The target is the glyoxalase/bleomycin resistance protein/dioxygenase domain from Rhodobacterales.

Target sequence: MAEPVTKTVTVPLTPERAFRLFTEEMASWWPLDRHAVSAEDGGAKDVTVPAEIGAQIFETTPSGKKVPWGRVTEHRPGHRFATSWHPGRPEAEATQVEVTFDAVADGTRVTLVHSGWQALGAQQTSLRDQYQNGWDTVFVQLFAAQARRCALEPTH

Starting binder sequence: SNKEDENELEFNIEIEENKEKGLLIVAVFLKKNGKSAALAAILDAKLSFEKKYKEGKKRIKEEIKEVKKIVGLEVDEKDLEKIFKKIKKELKKR

Predicted structure:
């Protein structure tokens, strides 16, 4: 069984603001032209992360097609977000993503854990490695960079 | 040794500032053996260079300890010295 992927960033936002950026504002930092199910078919124009437990996370294409990524399993603003994760795969093959938000001096430590690789069977090692590399780009680099931009610019 | 080549730390330092808010952010990206993290130290932009460097170094060192606990990314003394030297260089550009 492949080991969980764990990534961490420290961002200069409150836990509540970092939570909103990660969930409600995912479209502001997620590279929808490259890291989307529809990337090679016109891309995605948006991604939706609902607050309701059991509701789907999905991308939306320019034509309005909704393509699921997973289902919300935990939604505690400023503390914890969790979801099943199966973009481009059947829900029966879903892995699990968990994100925690811990206050530190001057900001928030955000930790992402991606686990449940046994759902991918014989492909679990190769797909884990792909997701590990993807999270370096999407979470460690792009989410963290957007969080710094938000901290340095006027808020709403 | 040859092991160091296989396990070399990749890092990048960026410094970002908003003078109106009086904020300066020292951002550090770390990657080693498939493990990665991003760190940030938030500093008072009005501090002298010497104080910015001293405080930035302290906060980044503290965050590196937490990164080891959370993701298992090890930063030895040699690499820590490289990180601090780069932070100092980047702060001087201000």
């Amino acid at each position: 069984m492949a080991e969980p992927v764990t990534k961490t960033v420290t961002v200069p936002l409150t836990p509540e603001r970092a939570f909103r950026l990660f969930t409600e504002e995912m479209a502001s930092w997620w590279p929808l032209d490259r890291h989307a199910v529809s990337a090679e078919d016109g891309g995605a124009k948006d991604v939706t992360v609902p607050a309701e437990i059991g509701a789907q996370i999905f991308e939306t294409t320019p034509s309005g097609k909704k393509v699921p990524w997973g289902r919300v399993t935990e939604h505690r603003p400023g503390h914890r977000f969790a979801t099943s994760w199966h973009p481009g795969r059947p829900e029966a093959e879903a892995t699990q993503v968990e994100v925690t938000f811990d206050a530190v001096a001057d900001g928030t430590r955000v930790t992402l854990v991606h686990s449940g690789w046994q759902a991918l069977g014989a492909q679990q090692t190769s797909l884990r490695d792909q997701y590990q590399n993807g999270w370096d780009t999407v979470f460690v680099q792009l989410f963290a960079a957007q969080a710094r931009r938000c901290a340095l610019e006027p808020t709403h | 040794s040859n092991k160091e080549d296989e396990n070399e730390l990749e890092f990048n330092i960026e410094i970002e500032e908003n003078k109106e808010k009086g904020l300066l952010i020292v951002a550090v990206f770390l990657k080693k053996n498939g493990k990665s993290a991003a760190l940030a130290a938030i500093l008072d932009a009005k501090l002298s260079f010497e104080k910015k460097y001293k405080e930035g170094k302290k906060r980044i060192k503290e965050e590196i300890k937490e990164v080891k606990k959370i993701v298992g990314l090890e930063v030895d003394e040699k690499d820590l010295e490289k990180i601090f030297k780069k932070i100092k260089k980047e702060l001087k550009k201000r």

Every structure and outcome described here is a computed prediction, and none has been checked by experiment.

## Tyrosine at 21

Problem: What happens if we swap the binder's lysine 21 to tyrosine?

Solution: The variant is predicted to bind worse than its parent sequence, the starting design. Lys21 sits in a loop and hydrogen bonds to the backbone of target residues Ala151 and Glu153. Tyrosine only grazes these and Thr155, probably because its rigid ring cannot follow the path of a flexible lysine. The binder's Phe29 also loses contact with the target's Gln141. Lysine stays.

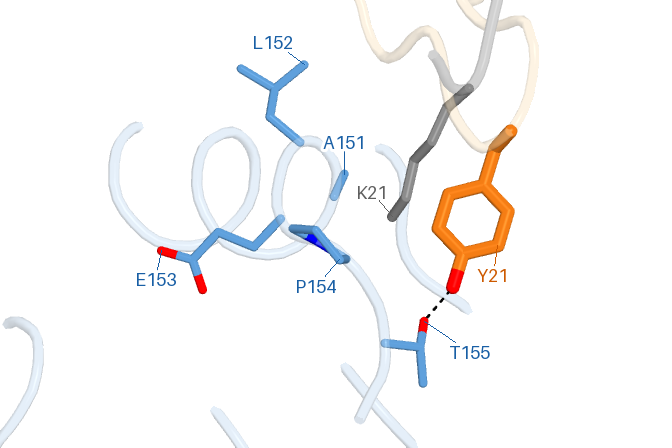
Lysine 21 to tyrosine near target residues Ala151 to Thr155, with the old side chain in gray, the new one in orange and the target's residues in blue. The close-ups each come from a single predicted structure, whose polar contacts are dashed; the text goes by what most predictions agree on, which may be fewer bonds.

## Arginine at 21

Problem: What about lysine 21 to arginine?

Solution: Computed binding goes up. Arginine gives up lysine's hydrogen bonds and rests against the target's Pro154 instead. It keeps the positive charge and flexibility that tyrosine lacks, which may suit this acidic stretch of target loop, though the contacts alone do not explain the gain. The Arg21 variant becomes the parent sequence.

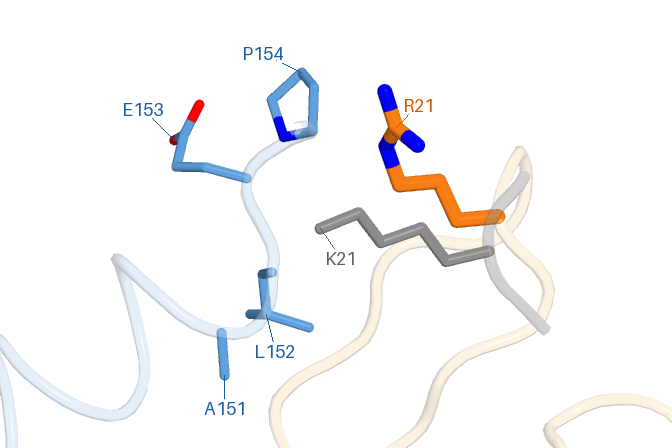
Lysine 21 to arginine, with target residues Ala151, Leu152, Glu153 and Pro154.

## Serine at 18, lysine at 66

Problem: How does the binder fare with asparagine 18 to serine and glutamate 66 to lysine?

Solution: It ranks far worse. On the binder's first strand, Asn18 hydrogen bonds to the backbone of the target's Leu152, while the shorter serine only leans on that residue. On the binder's second helix, Lys66 lies against the target's Arg109 as glutamate did, but now puts like charges together. Either change could be responsible, and a new bond from the binder's Arg21 to the target's Glu153 backbone does not compensate. Both swaps are dropped.

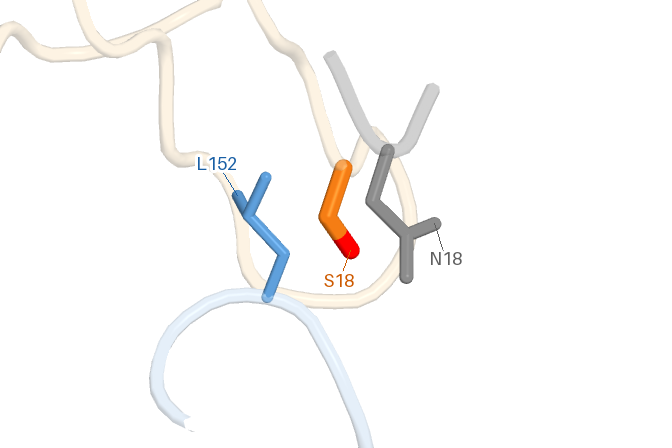
Asparagine 18 to serine, beside the target's Leu152.

## Glutamine at 25, histidine at 59

Problem: What follows from isoleucine 25 to glutamine together with arginine 59 to histidine?

Solution: Computed binding falls sharply. Ile25, on the binder's second strand, nestles against the target's Pro12, Arg148 and Leu152. Glutamine hydrogen bonds to Arg148 but leaves Pro12, and the binder's Glu16 loses its salt bridge to Arg148. On the second helix, the shorter, mostly neutral His59 gives up arginine's salt bridge to the target's Asp106. Lost hydrophobic contact and lost charge pairing are both plausible causes. Neither swap is kept.

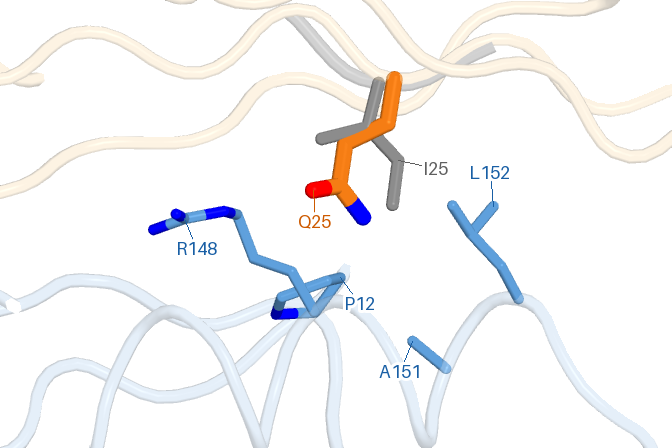
Isoleucine 25 to glutamine, among target residues Pro12, Arg148, Ala151 and Leu152.

## Valine at 38

Problem: What does alanine 38 to valine do?

Solution: This variant is predicted to bind much worse. Ala38, on the binder's third strand, pairs backbone to backbone with the target's Thr8 and Thr10, and its methyl group meets Val9 and Val140. Valine keeps all this and reaches the target's Ala144 too, so no lost contact accounts for the drop. A branched side chain may simply crowd the space between the target's strand and helix. Alanine remains.

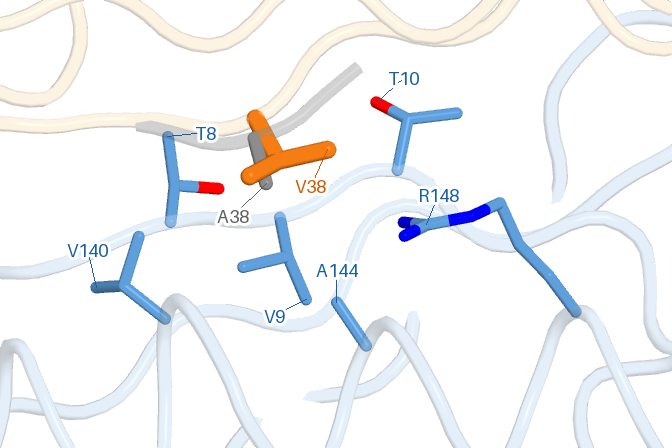
Alanine 38 to valine, with target residues Thr8, Val9, Thr10, Val140, Ala144 and Arg148.

## Methionine at 40

Problem: Farther along that strand, what is the effect of alanine 40 to methionine?

Solution: The variant ranks better. Ala40 offers a backbone hydrogen bond to the target's Thr10. Methionine no longer shows that bond, but lies across the target's Thr10, Val11, Pro12 and Asp106, its flexible, nonpolar chain apparently covering surface that alanine cannot reach. The binder's Arg21 also picks up a bond to the target's Ala151 backbone. Met40 joins Arg21 in the parent sequence.

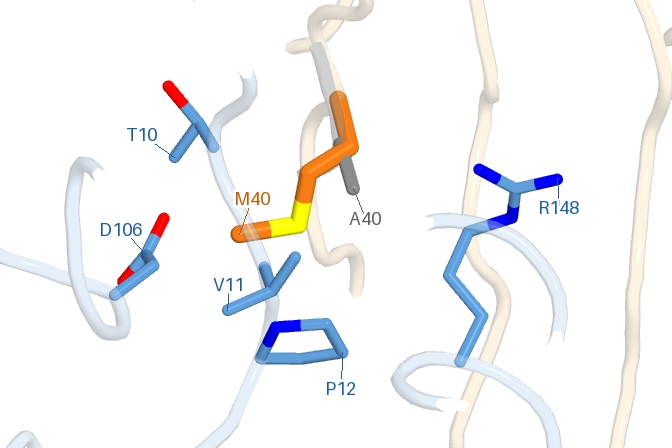
Alanine 40 to methionine, with target residues Thr10, Val11, Pro12, Asp106 and Arg148.

## Glutamine at 16

Problem: Does glutamate 16 to glutamine make a difference?

Solution: Computed binding holds about steady. Glu16, on the binder's first strand, forms a salt bridge with the target's Arg148. Neutral glutamine makes a hydrogen bond there instead and also touches the target's Leu152, which suggests that the negative charge is replaceable. With nothing gained, the parent sequence is unchanged.

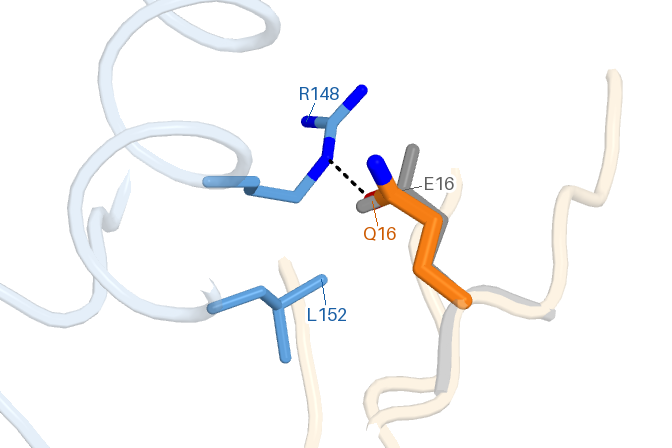
Glutamate 16 to glutamine, beside target residues Arg148 and Leu152.

## Glycine at 71

Problem: How does valine 71 to glycine turn out?

Solution: The binder is predicted to bind worse. Val71, on its second helix, covers the target's Thr6, Lys7 and Thr8, whereas glycine hardly reaches Thr6. The binder's Ile70 also comes away from Thr8, though Val67 now meets it. Removing the side chain probably leaves this strand poorly covered, and glycine can loosen a helix as well. Valine is retained.

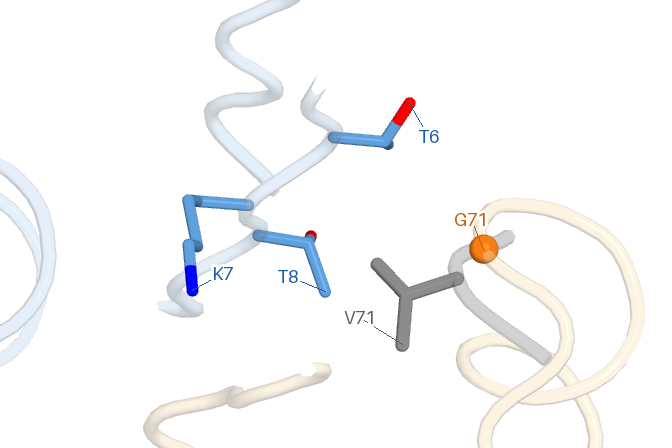
Valine 71 to glycine, opposite target residues Thr6, Lys7 and Thr8.

## Leucine at 16, alanine at 29

Problem: What if we combine glutamate 16 to leucine with phenylalanine 29 to alanine?

Solution: The pair ranks about level with the parent sequence. Leu16 trades the salt bridge for packing against the target's Arg148 and Leu152. On the binder's second strand, Ala29 loses phenylalanine's hold on the target's Val140 and Gln141, while the binder's Ile25 slips off Arg148. The swaps might each be harmless, or a gain might cancel a loss. Neither is carried forward.

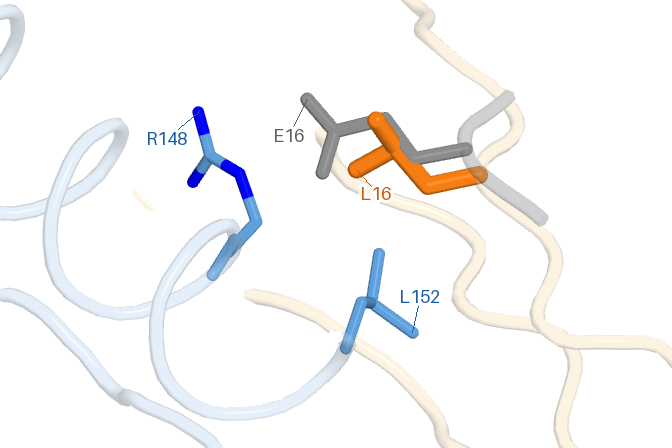
Glutamate 16 to leucine, beside target residues Arg148 and Leu152.

## Tyrosine at 29

Problem: What comes of phenylalanine 29 to tyrosine?

Solution: It ranks far worse. Phe29 rests on the target's Val140 and Gln141, but with tyrosine the prediction settles on no reliable arrangement of the complex, so there are no new contacts to compare. The added hydroxyl may lack room or a partner, although that is only a guess. Phenylalanine stays.

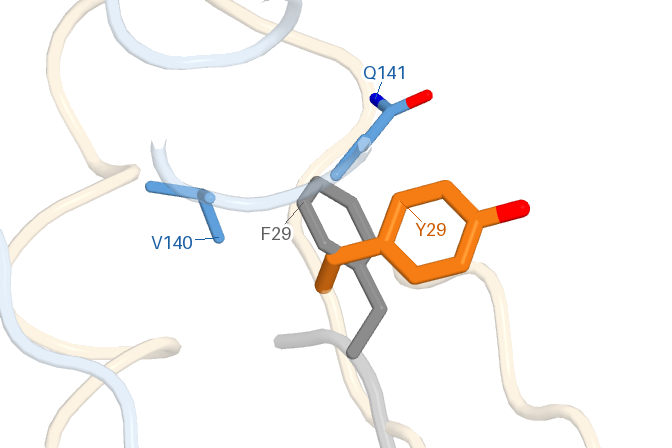
Phenylalanine 29 to tyrosine, with the variant overlaid on the parent sequence's pose beside target residues Val140 and Gln141.

## Valine at 63

Problem: How does the design respond to glutamate 63 to valine?

Solution: Computed binding drops steeply. From the binder's second helix, Glu63 lies against the target's Thr10, hydrogen bonds to it and forms a salt bridge with Arg109. Valine merely brushes Thr10. This polar site seems to need the reach and hydrogen bonding of glutamate, which a short hydrocarbon cannot supply. The swap is discarded.

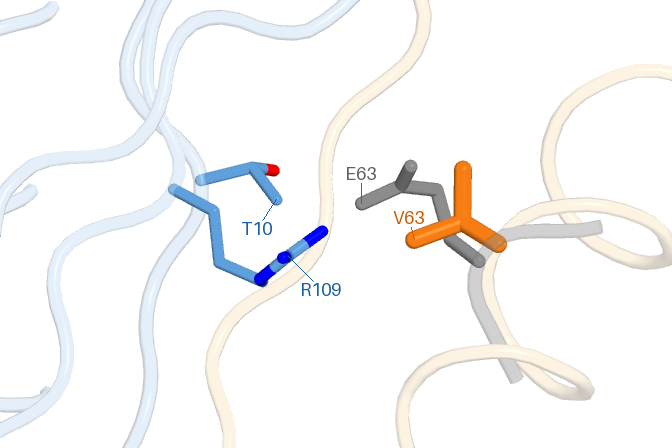
Glutamate 63 to valine, with target residues Thr10 and Arg109.

## Phenylalanine at 23

Problem: Does leucine 23 to phenylalanine change anything?

Solution: The variant is predicted to bind about as well as before. Leu23, on the binder's second strand, packs against the target's Leu152, while the ring only skims Ala151 and Leu152. The binder's Asn18 and Arg21 lose their bonds to the target backbone, Ile42 leaves the target's Pro12, and Glu16 gains contact with Leu152. The contacts do not explain why these losses cost so little. Leucine is kept.

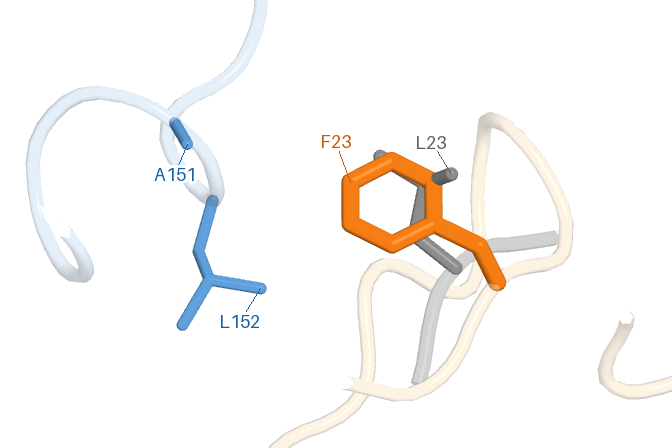
Leucine 23 to phenylalanine, near target residues Ala151 and Leu152.

## Alanine at 71

Problem: What happens with valine 71 to alanine?

Solution: This one ranks worse. Like glycine, alanine gives up valine's packing along the target's Thr6, Lys7 and Thr8, keeping only a faint touch on Thr6. Since alanine is comfortable in helices, the missing bulk looks like the better explanation for both results. Val71 remains.

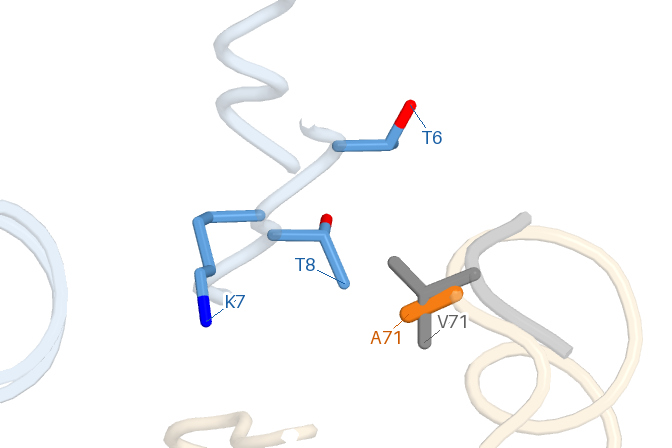
Valine 71 to alanine, opposite target residues Thr6, Lys7 and Thr8.

## Leucine at 16, glycine at 27

Problem: What do glutamate 16 to leucine and alanine 27 to glycine do together?

Solution: Computed binding goes up. In place of glutamate's salt bridge, Leu16 spreads over the target's Arg148, Arg149 and Leu152; arginine's hydrocarbon stem can be a good partner for a nonpolar group. On the binder's second strand, Gly27 nearly loses alanine's contact with Arg148, perhaps giving that side chain room to settle. Neither swap is tested alone, so the credit belongs to the pair. Both enter the parent sequence.

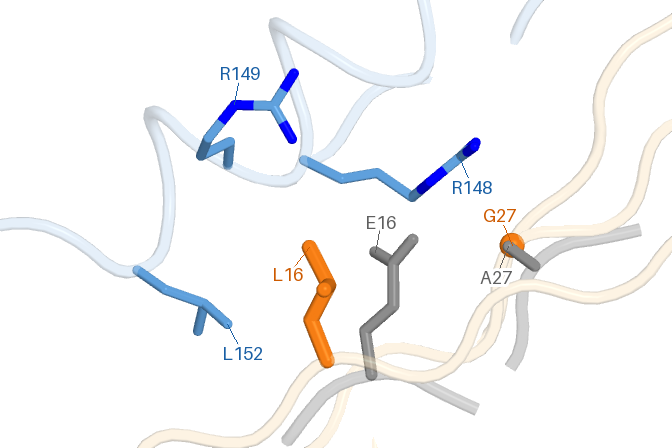
Glutamate 16 to leucine and alanine 27 to glycine, with target residues Arg148, Arg149 and Leu152.

## Glutamate at 29

Problem: How does phenylalanine 29 to glutamate compare?

Solution: The ranking hardly moves. Glutamate keeps contact with the target's Gln141 but leaves Val140, which the binder's Ser36 now touches. The binder's Arg21 and Ile25 lose their respective contacts with the target's Ala151 and Leu152. Taken with the earlier alanine variant, this suggests that the ring at 29 is dispensable. Still, nothing improves, and Phe29 stays.

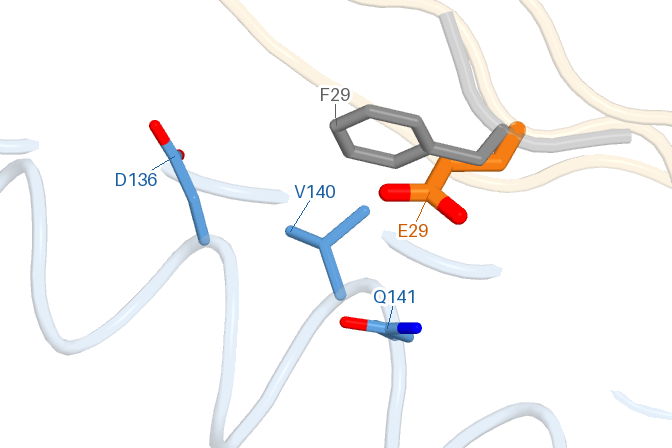
Phenylalanine 29 to glutamate, with target residues Asp136, Val140 and Gln141.

## Leucine at 67

Problem: What is the result of valine 67 to leucine?

Solution: Computed binding is essentially unchanged. Val67, on the binder's second helix, only grazes the target's Thr8 and Arg109, and leucine just grazes Thr8. The binder's Glu63 loses its salt bridge to Arg109 without evident cost, hinting that its contact with the target's Thr10 may be the more important one. The swap is not adopted.

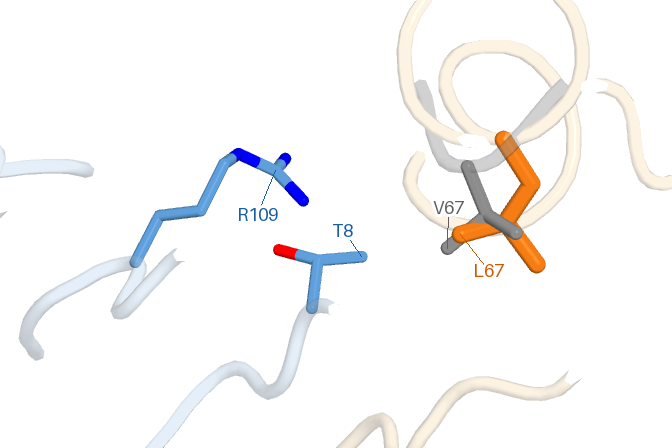
Valine 67 to leucine, near target residues Thr8 and Arg109.

## Asparagine at 29, tryptophan at 71

Problem: Where do phenylalanine 29 to asparagine and valine 71 to tryptophan lead?

Solution: The variant is predicted to bind far worse. Asn29 replaces the ring's packing with hydrogen bonds to the target's Arg148 and the backbone of Val140. Trp71 touches the target's Thr6 and Thr8 but misses Lys7. Nearby, the binder's Ser36 and Ala37 lose their contacts with Lys7 and Thr8, and Glu66 takes over Glu63's salt bridge to the target's Arg109. The bulky tryptophan may disturb the neighboring strands, but asparagine could share the blame. Both swaps are dropped.

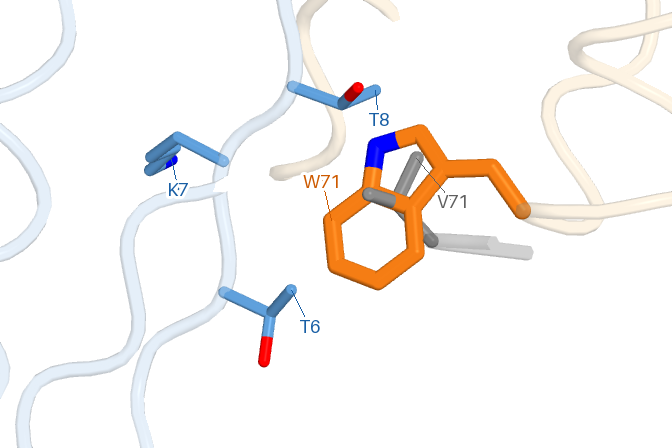
Valine 71 to tryptophan, opposite target residues Thr6, Lys7 and Thr8.

## What the predictions favor

The best design carries lysine 21 to arginine, alanine 40 to methionine, glutamate 16 to leucine and alanine 27 to glycine. It ranks far better than the start, and its interface is predicted with confidence.

Final binder sequence: SNKEDENELEFNIEILENKERGLLIVGVFLKKNGKSAALMAILDAKLSFEKKYKEGKKRIKEEIKEVKKIVGLEVDEKDLEKIFKKIKKELKKR

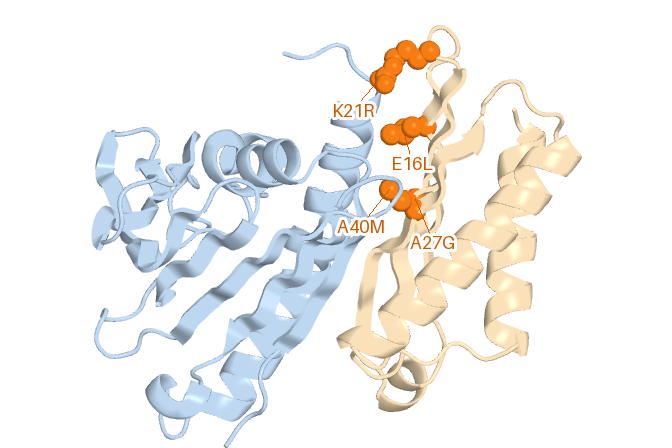
The whole final complex, with the target in pale blue, the binder in pale orange and the side chains that differ from the start as orange spheres.

Along the target's strand from Thr6 to Val11, the predictions favor backbone pairing through a small alanine at binder position 38, with a long, nonpolar methionine at 40 reaching toward Pro12. The binder's second helix does best with valine at 71 and with glutamate at 63, bonded to the target's Thr10. Its Arg59 pairs with the target's Asp106 and its Glu66 lies by Arg109, though these positions change only alongside others.

Around the target's Arg148 and Leu152, the favored binder surface is largely nonpolar: leucine at 16 together with glycine at 27, beside the original Ile25. Asn18 and a flexible, positive arginine at 21 hydrogen bond to the target's backbone just beyond. Binder positions 23 and 67 accept the larger hydrophobic residues tried, and 29 accepts glutamate.

The predictions argue against branching at 38, a short nonpolar residue at 63, shrinking 71, and tyrosine at 21 or 29. They also disfavor, as pairs, Ser18 with Lys66, Gln25 with His59, and Asn29 with Trp71.